The target is the ribonuclease VapC from Verrucomicrobiota.

Target sequence: MILDTCALLWLPSGDPRLTPQARERLAAERTVSFCAISAFEIALKVRDRKLELPLPPARWVRAMVDHYGLTEIPLDAELCAAAAALPPYHRDPADRFIIAAAQRLRLPVVTVDQRFAAYGVELVH

Starting minibinder sequence: MITMTKEEFKEMIKYLTELIESGDKSLRAEADRAFEILRQAAENSGDEKMAQQLGHVSILYDLYRAQ

All structures and binding outcomes here are computed predictions, not experimental measurements.

The first step mutates the binder's Glu21 to Asp and Glu48 to Gln. Glu21, on helix 1, rests against target Leu55 and forms a salt bridge with Arg59. Glu48, on helix 3, pairs with target Arg17 but lies near the like-charged Asp15. Against the parent sequence, predicted binding is much weaker. The shorter Asp21 keeps its salt bridge but loses Leu55, while the neutral Gln48 gives up the Arg17 pairing. Either loss could be responsible, and neither mutation is kept.

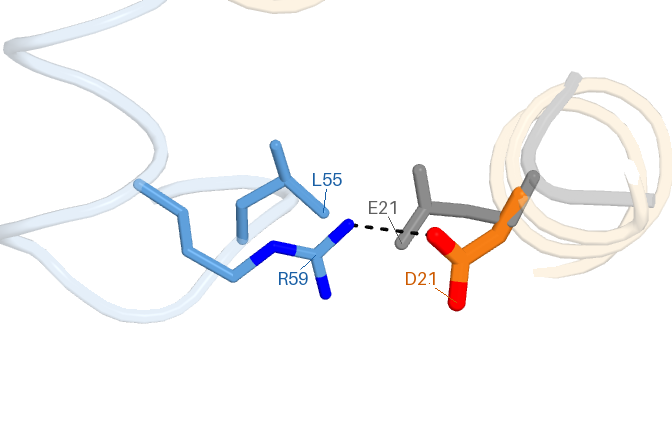
Binder Glu21 to Asp beside target Leu55 and Arg59, with the old side chain gray, the new one orange and target residues blue. Here and below, any dashes link polar atoms that lie close in one sampled model; the description keeps to bonds found in a majority of the models.

The next step changes Gln53 to Lys and Ile59 to Tyr, both on the binder's helix 3. Gln53 hydrogen-bonds to target Glu52, and Ile59 nestles among target Pro12, Trp60, Ala63, Met64 and His67. The variant is predicted to bind far more weakly than the parent sequence. It cannot be placed reliably on the target, so its contacts are unknown. Tyrosine may be too bulky for this largely nonpolar site.

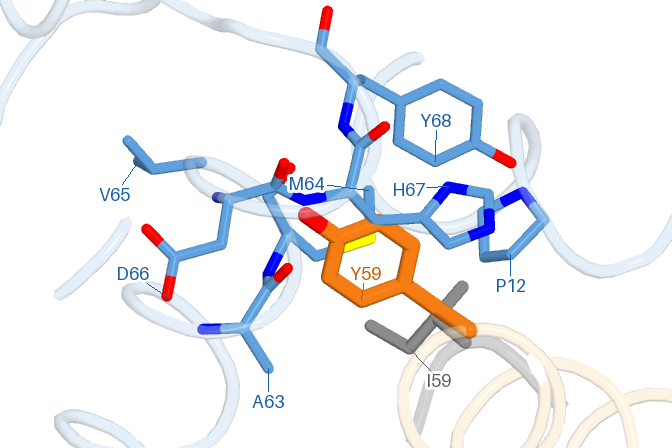
Binder Ile59 to Tyr, overlaid on the earlier design's pose, near target Pro12, Ala63, Met64 and His67.

Binder Gln53 to Arg comes with Ser58 to Tyr. Gln53 has its hydrogen bond to target Glu52, while Ser58 only grazes target Pro12. There is reason to expect that these mutations leave binding about the same. Arg53 makes a salt bridge with Glu52, and Tyr58 merely brushes target His67. Trading one polar contact for another may gain little, since water competes for both. The parent sequence stays.

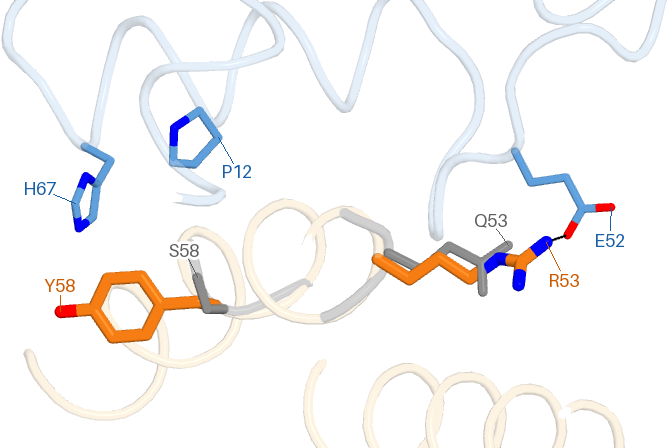
Binder Gln53 to Arg and Ser58 to Tyr, with target Pro12, Glu52 and His67.

Now the binder takes Val57 to Trp and Ile59 to Phe. Val57 lies against target Pro54, and Ile59 occupies the patch around target Trp60. Relative to the parent sequence, computed binding is much weaker. No dependable bound arrangement emerges, perhaps because two large rings hold helix 3 away from a surface that suits compact side chains.

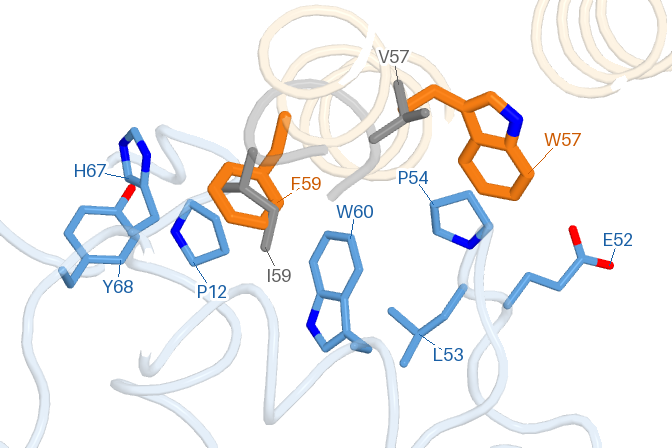
Binder Val57 to Trp and Ile59 to Phe, near target Pro12, Pro54, Trp60 and His67.

On the binder's helix 1, Ile13 to Tyr is paired with Glu21 to Gln. Ile13 scarcely reaches target Pro54, while Glu21 contacts target Leu55 and Arg59. This variant is expected to bind far less tightly than the parent sequence. Tyr13 settles against Pro54 and Gln21 retains Leu55, but the Arg59 salt bridge disappears, as does one between binder Lys10 and target Glu52. The added packing apparently cannot make up for the lost charge pairs.

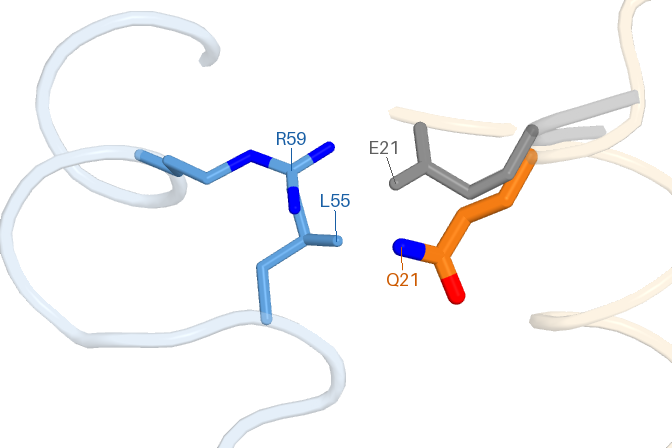
Binder Glu21 to Gln, with target Leu55 and Arg59.

The following step mutates binder Ala51 to Val and Ile59 to Pro. Ala51 lightly touches target Ser13, whereas Ile59 is well within the interface. The prediction is that this greatly weakens binding. Val51 remains peripheral, and Pro59 keeps target Pro12, Met64 and His67 but loses Trp60 and Ala63. Proline also lacks the backbone NH needed for helical hydrogen bonding, so it may disturb helix 3.

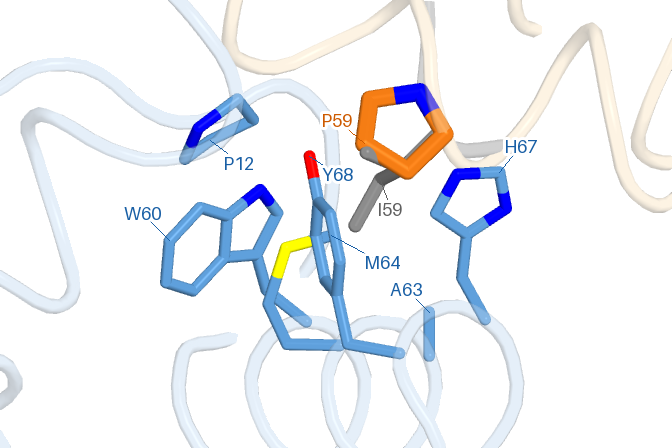
Binder Ile59 to Pro, among target Pro12, Trp60, Ala63, Met64 and His67.

Next come binder His56 to Leu and Ile59 to Phe. His56 hydrogen-bonds to the backbone of target Leu9, lies against Leu53 and Trp60, and has a backbone hydrogen bond with Trp60, which Ile59 also touches. Compared with the parent sequence, modelled binding is much weaker. The binder's placement becomes uncertain. Removing the ring at 56 or crowding the site at 59 could each contribute.

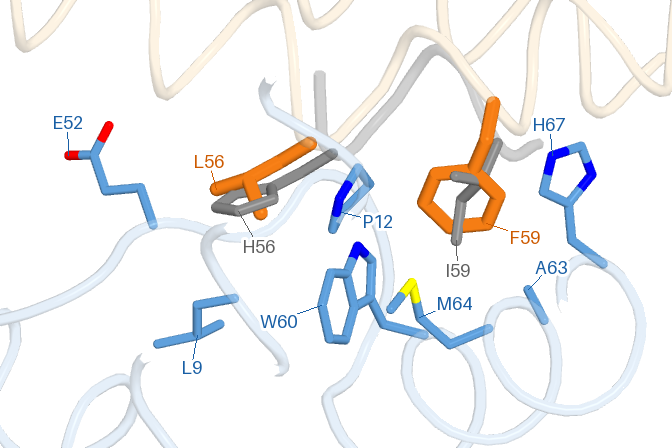
Binder His56 to Leu and Ile59 to Phe, near target Leu9, Pro12, Trp60 and Met64.

Binder Ile59 to Glu is then combined with Leu60 to Tyr. Ile59 faces the target's Trp60 helix, and Leu60 covers the target's loop residues Pro54 and Leu55. The variant is computed to bind much more weakly than the parent sequence. It has no trustworthy bound structure. Burying a charge among nonpolar residues is usually costly, and the larger tyrosine may also fit poorly.

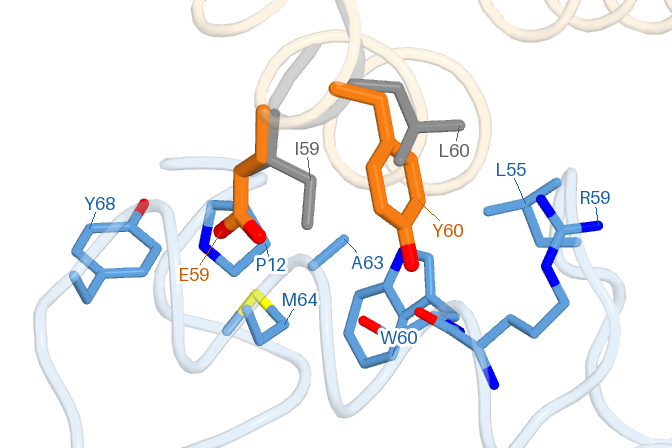
Binder Ile59 to Glu and Leu60 to Tyr, overlaid on the earlier design's pose, near target Leu55, Trp60 and Met64.

Another step changes binder Leu60 to Glu and Leu63 to Phe. Leu60 sits on target Pro54 and Leu55, and Leu63 meets target Ala63, Asp66 and His67. There is reason to expect much weaker binding. The complex is too uncertain to interpret in detail, but glutamate is a poor chemical match for proline and leucine, and phenylalanine may crowd the target's helix.

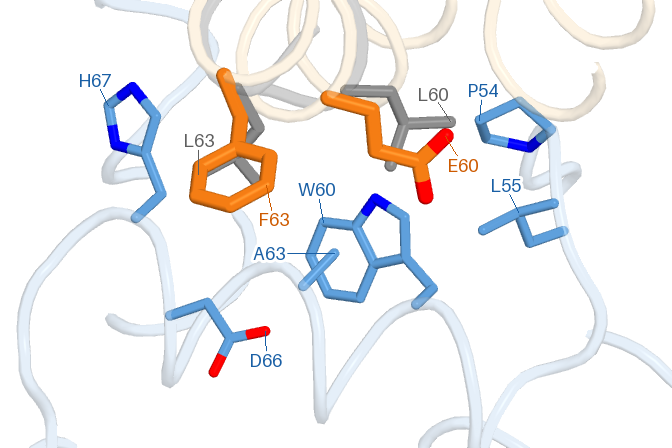
Binder Leu60 to Glu and Leu63 to Phe, overlaid on the earlier design's pose, near target Pro54, Leu55, Ala63 and His67.

The binder now receives Lys10 to Arg and Glu43 to Lys. Lys10, on helix 1, lies against target Glu52 and forms a salt bridge with it. Glu43, on helix 2, has no lasting target contact. Against the parent sequence, predicted binding is stronger. Arg10 keeps the same interactions, Lys43 stays off the target, and binder Gln53 loses its hydrogen bond to Glu52, so the contacts do not explain the gain. Both mutations enter the parent sequence.

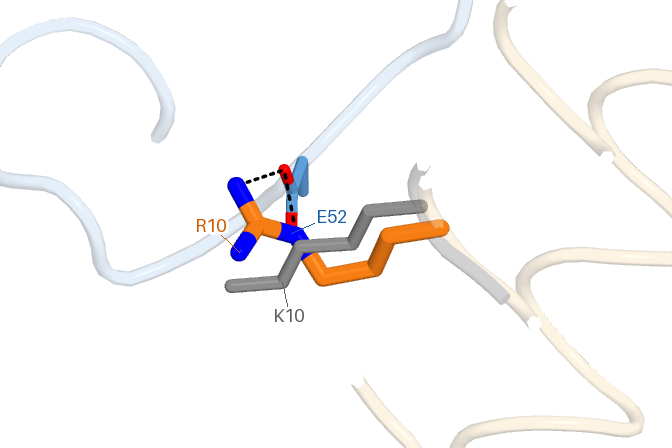
Binder Lys10 to Arg, with target Glu52.

From this parent sequence, the next step makes Val57 to Ser and Ile59 to Met, replacing side chains that touch target Pro54 and the Trp60 patch, respectively. The variant is predicted to bind far less tightly. No reliable placement is found. Serine offers less nonpolar surface than valine, and flexible methionine may fill the site less snugly than branched isoleucine.

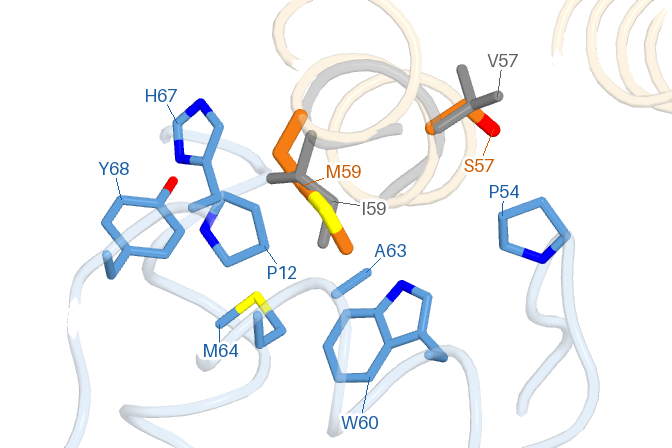
Binder Val57 to Ser and Ile59 to Met, near target Pro54, Trp60, Met64 and His67.

Back on helix 1, binder Arg10 to Asp accompanies Glu21 to Pro. The old residues form salt bridges with target Glu52 and Arg59, respectively. These mutations are expected to weaken binding greatly. The binding geometry is unresolved, but Asp10 would plausibly repel Glu52, while Pro21 removes a charge and may distort the helix.

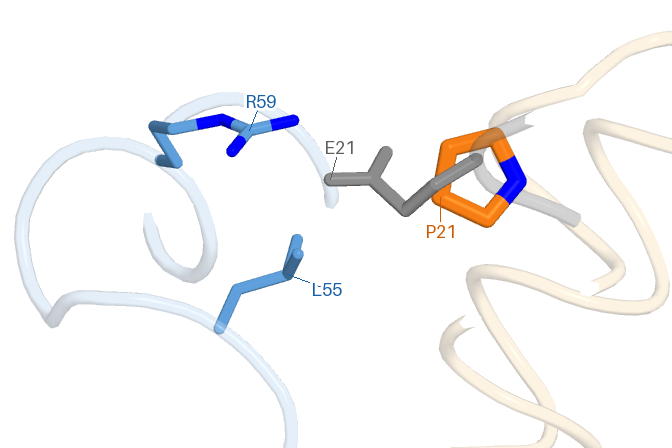
Binder Glu21 to Pro, with target Leu55 and Arg59.

On helix 3, binder Gln52 to Tyr is tried with Gly55 to Ser. In the parent sequence, Gln52 leans on target Ser13 and hydrogen-bonds to Asp15, and Gly55 skims target Pro12 and Ser13. By comparison, the variant's computed binding is much weaker. Its position on the target is unclear. Tyrosine may forfeit the hydrogen bond, or there may be little room for a side chain at 55.

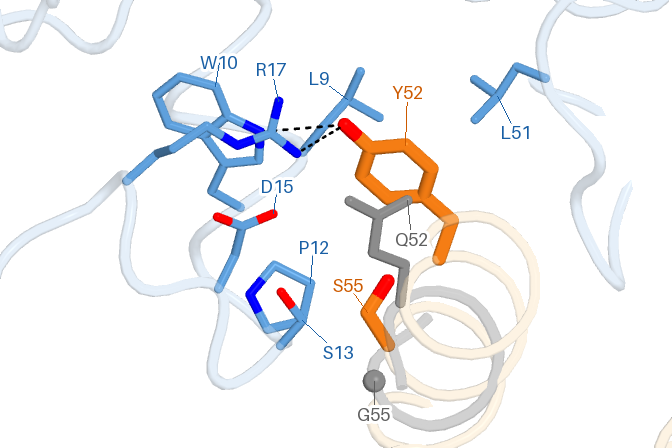
Binder Gln52 to Tyr and Gly55 to Ser, near target Pro12, Ser13 and Asp15.

The next step mutates binder Lys25 to Leu and His56 to Phe. Lys25 is in a loop without persistent target contact. His56 touches target Leu53 and Trp60 and hydrogen-bonds to the Leu9 backbone. The variant is predicted to bind more tightly than the parent sequence. Phe56 gives up the Leu9 hydrogen bond, keeps the backbone one with Trp60, and fits among target Leu9, Pro12, Leu51, Leu53, Pro54 and Trp60. Binder Ile59 also reaches target Tyr68, while binder Gln52 loses its bond to Asp15. Leu25 stays off the target, so better filling of a hydrophobic pocket is the likely reason, although Phe56 is not tested alone. Both mutations are carried forward.

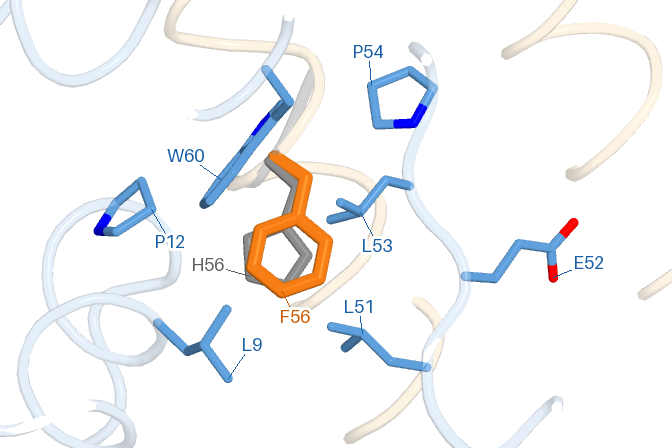
Binder His56 to Phe, among target Leu9, Pro12, Leu51, Leu53, Pro54 and Trp60.

Binder Gln53 to Lys is now paired with Val57 to Leu. Gln53 only brushes target Glu52 at this point, and Val57 rests on target Pro54. There is reason to expect that this makes binding weaker. Lys53 gains a salt bridge with Glu52, Leu57 still meets Pro54, and binder Gln52 gains packing against target Ser13. These contacts do not account for the decline, though leucine may be a subtly worse shape here.

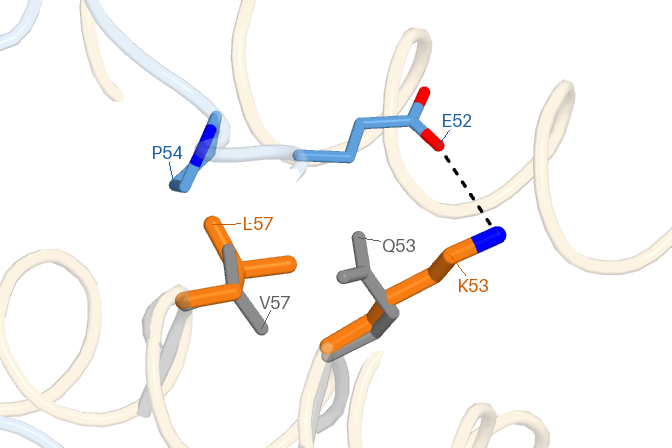
Binder Gln53 to Lys and Val57 to Leu, with target Glu52 and Pro54.

Another step combines binder Gly55 to Ser with Val57 to Asp. Gly55 passes close to target Pro12 and Ser13, and Val57 contacts target Pro54. Against the parent sequence, predicted binding is much weaker. No convincing complex forms in the prediction. Aspartate would put a charge against a nonpolar ring, and Ser55 may again be crowded.

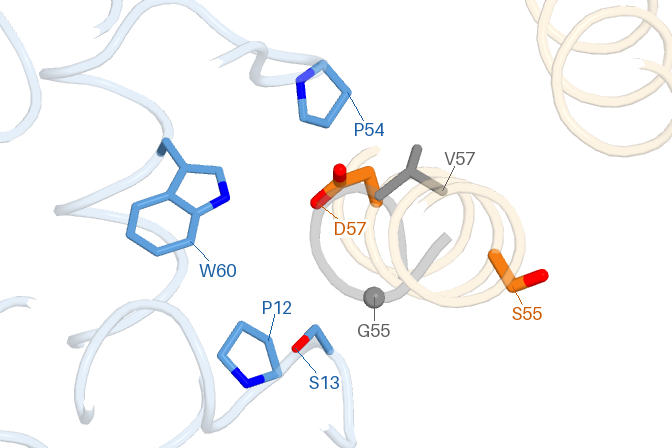
Binder Gly55 to Ser and Val57 to Asp, with target Pro12, Ser13, Pro54 and Trp60.

The best design overall carries Lys10 to Arg, Lys25 to Leu, Glu43 to Lys and His56 to Phe. It has a confidently modelled interface and is predicted to bind much more strongly than the starting design.

Final sequence: MITMTKEEFREMIKYLTELIESGDLSLRAEADRAFEILRQAAKNSGDEKMAQQLGFVSILYDLYRAQ

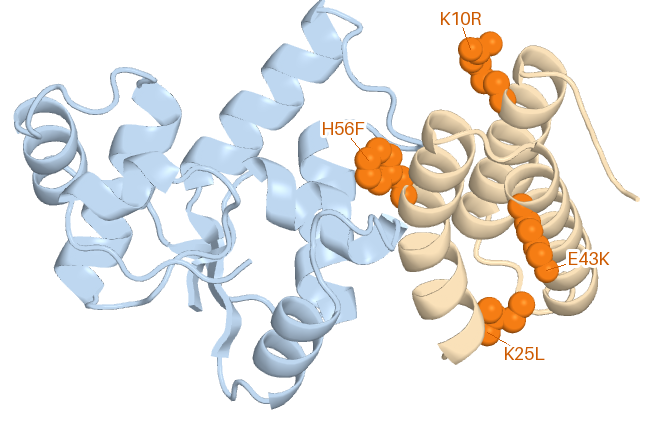
The whole final complex, with the target pale blue, the binder pale orange and side chains that differ from the start as orange spheres.

The predictions favor a binder whose helix 3 presents a closely fitted hydrophobic face to this target. They favor phenylalanine at binder position 56, in the pocket by target Leu9, Leu53 and Trp60, and isoleucine at 59, against target Trp60, Ala63, Met64, His67 and Tyr68. The binder's nonpolar Val57 and Leu60, along with Thr17, cover the target loop around Pro54. Binder Leu63 lies along the target helix, where binder Asp62 hydrogen-bonds to His67. On helix 1, the favored residues are a positive one at 10, facing target Glu52, and glutamate at 21, which reaches both target Leu55 and Arg59.

Because the mutations come in pairs, individual blame is uncertain. Still, the predictions disfavor every variant that replaces binder Glu21, Gly55, Val57 or Ile59, and neither variant with a new salt bridge at 53 improves. They argue against charges in the hydrophobic face, large rings at 57, 59, 60 or 63, prolines in the contacting helices, and loss of the helix 1 salt bridges.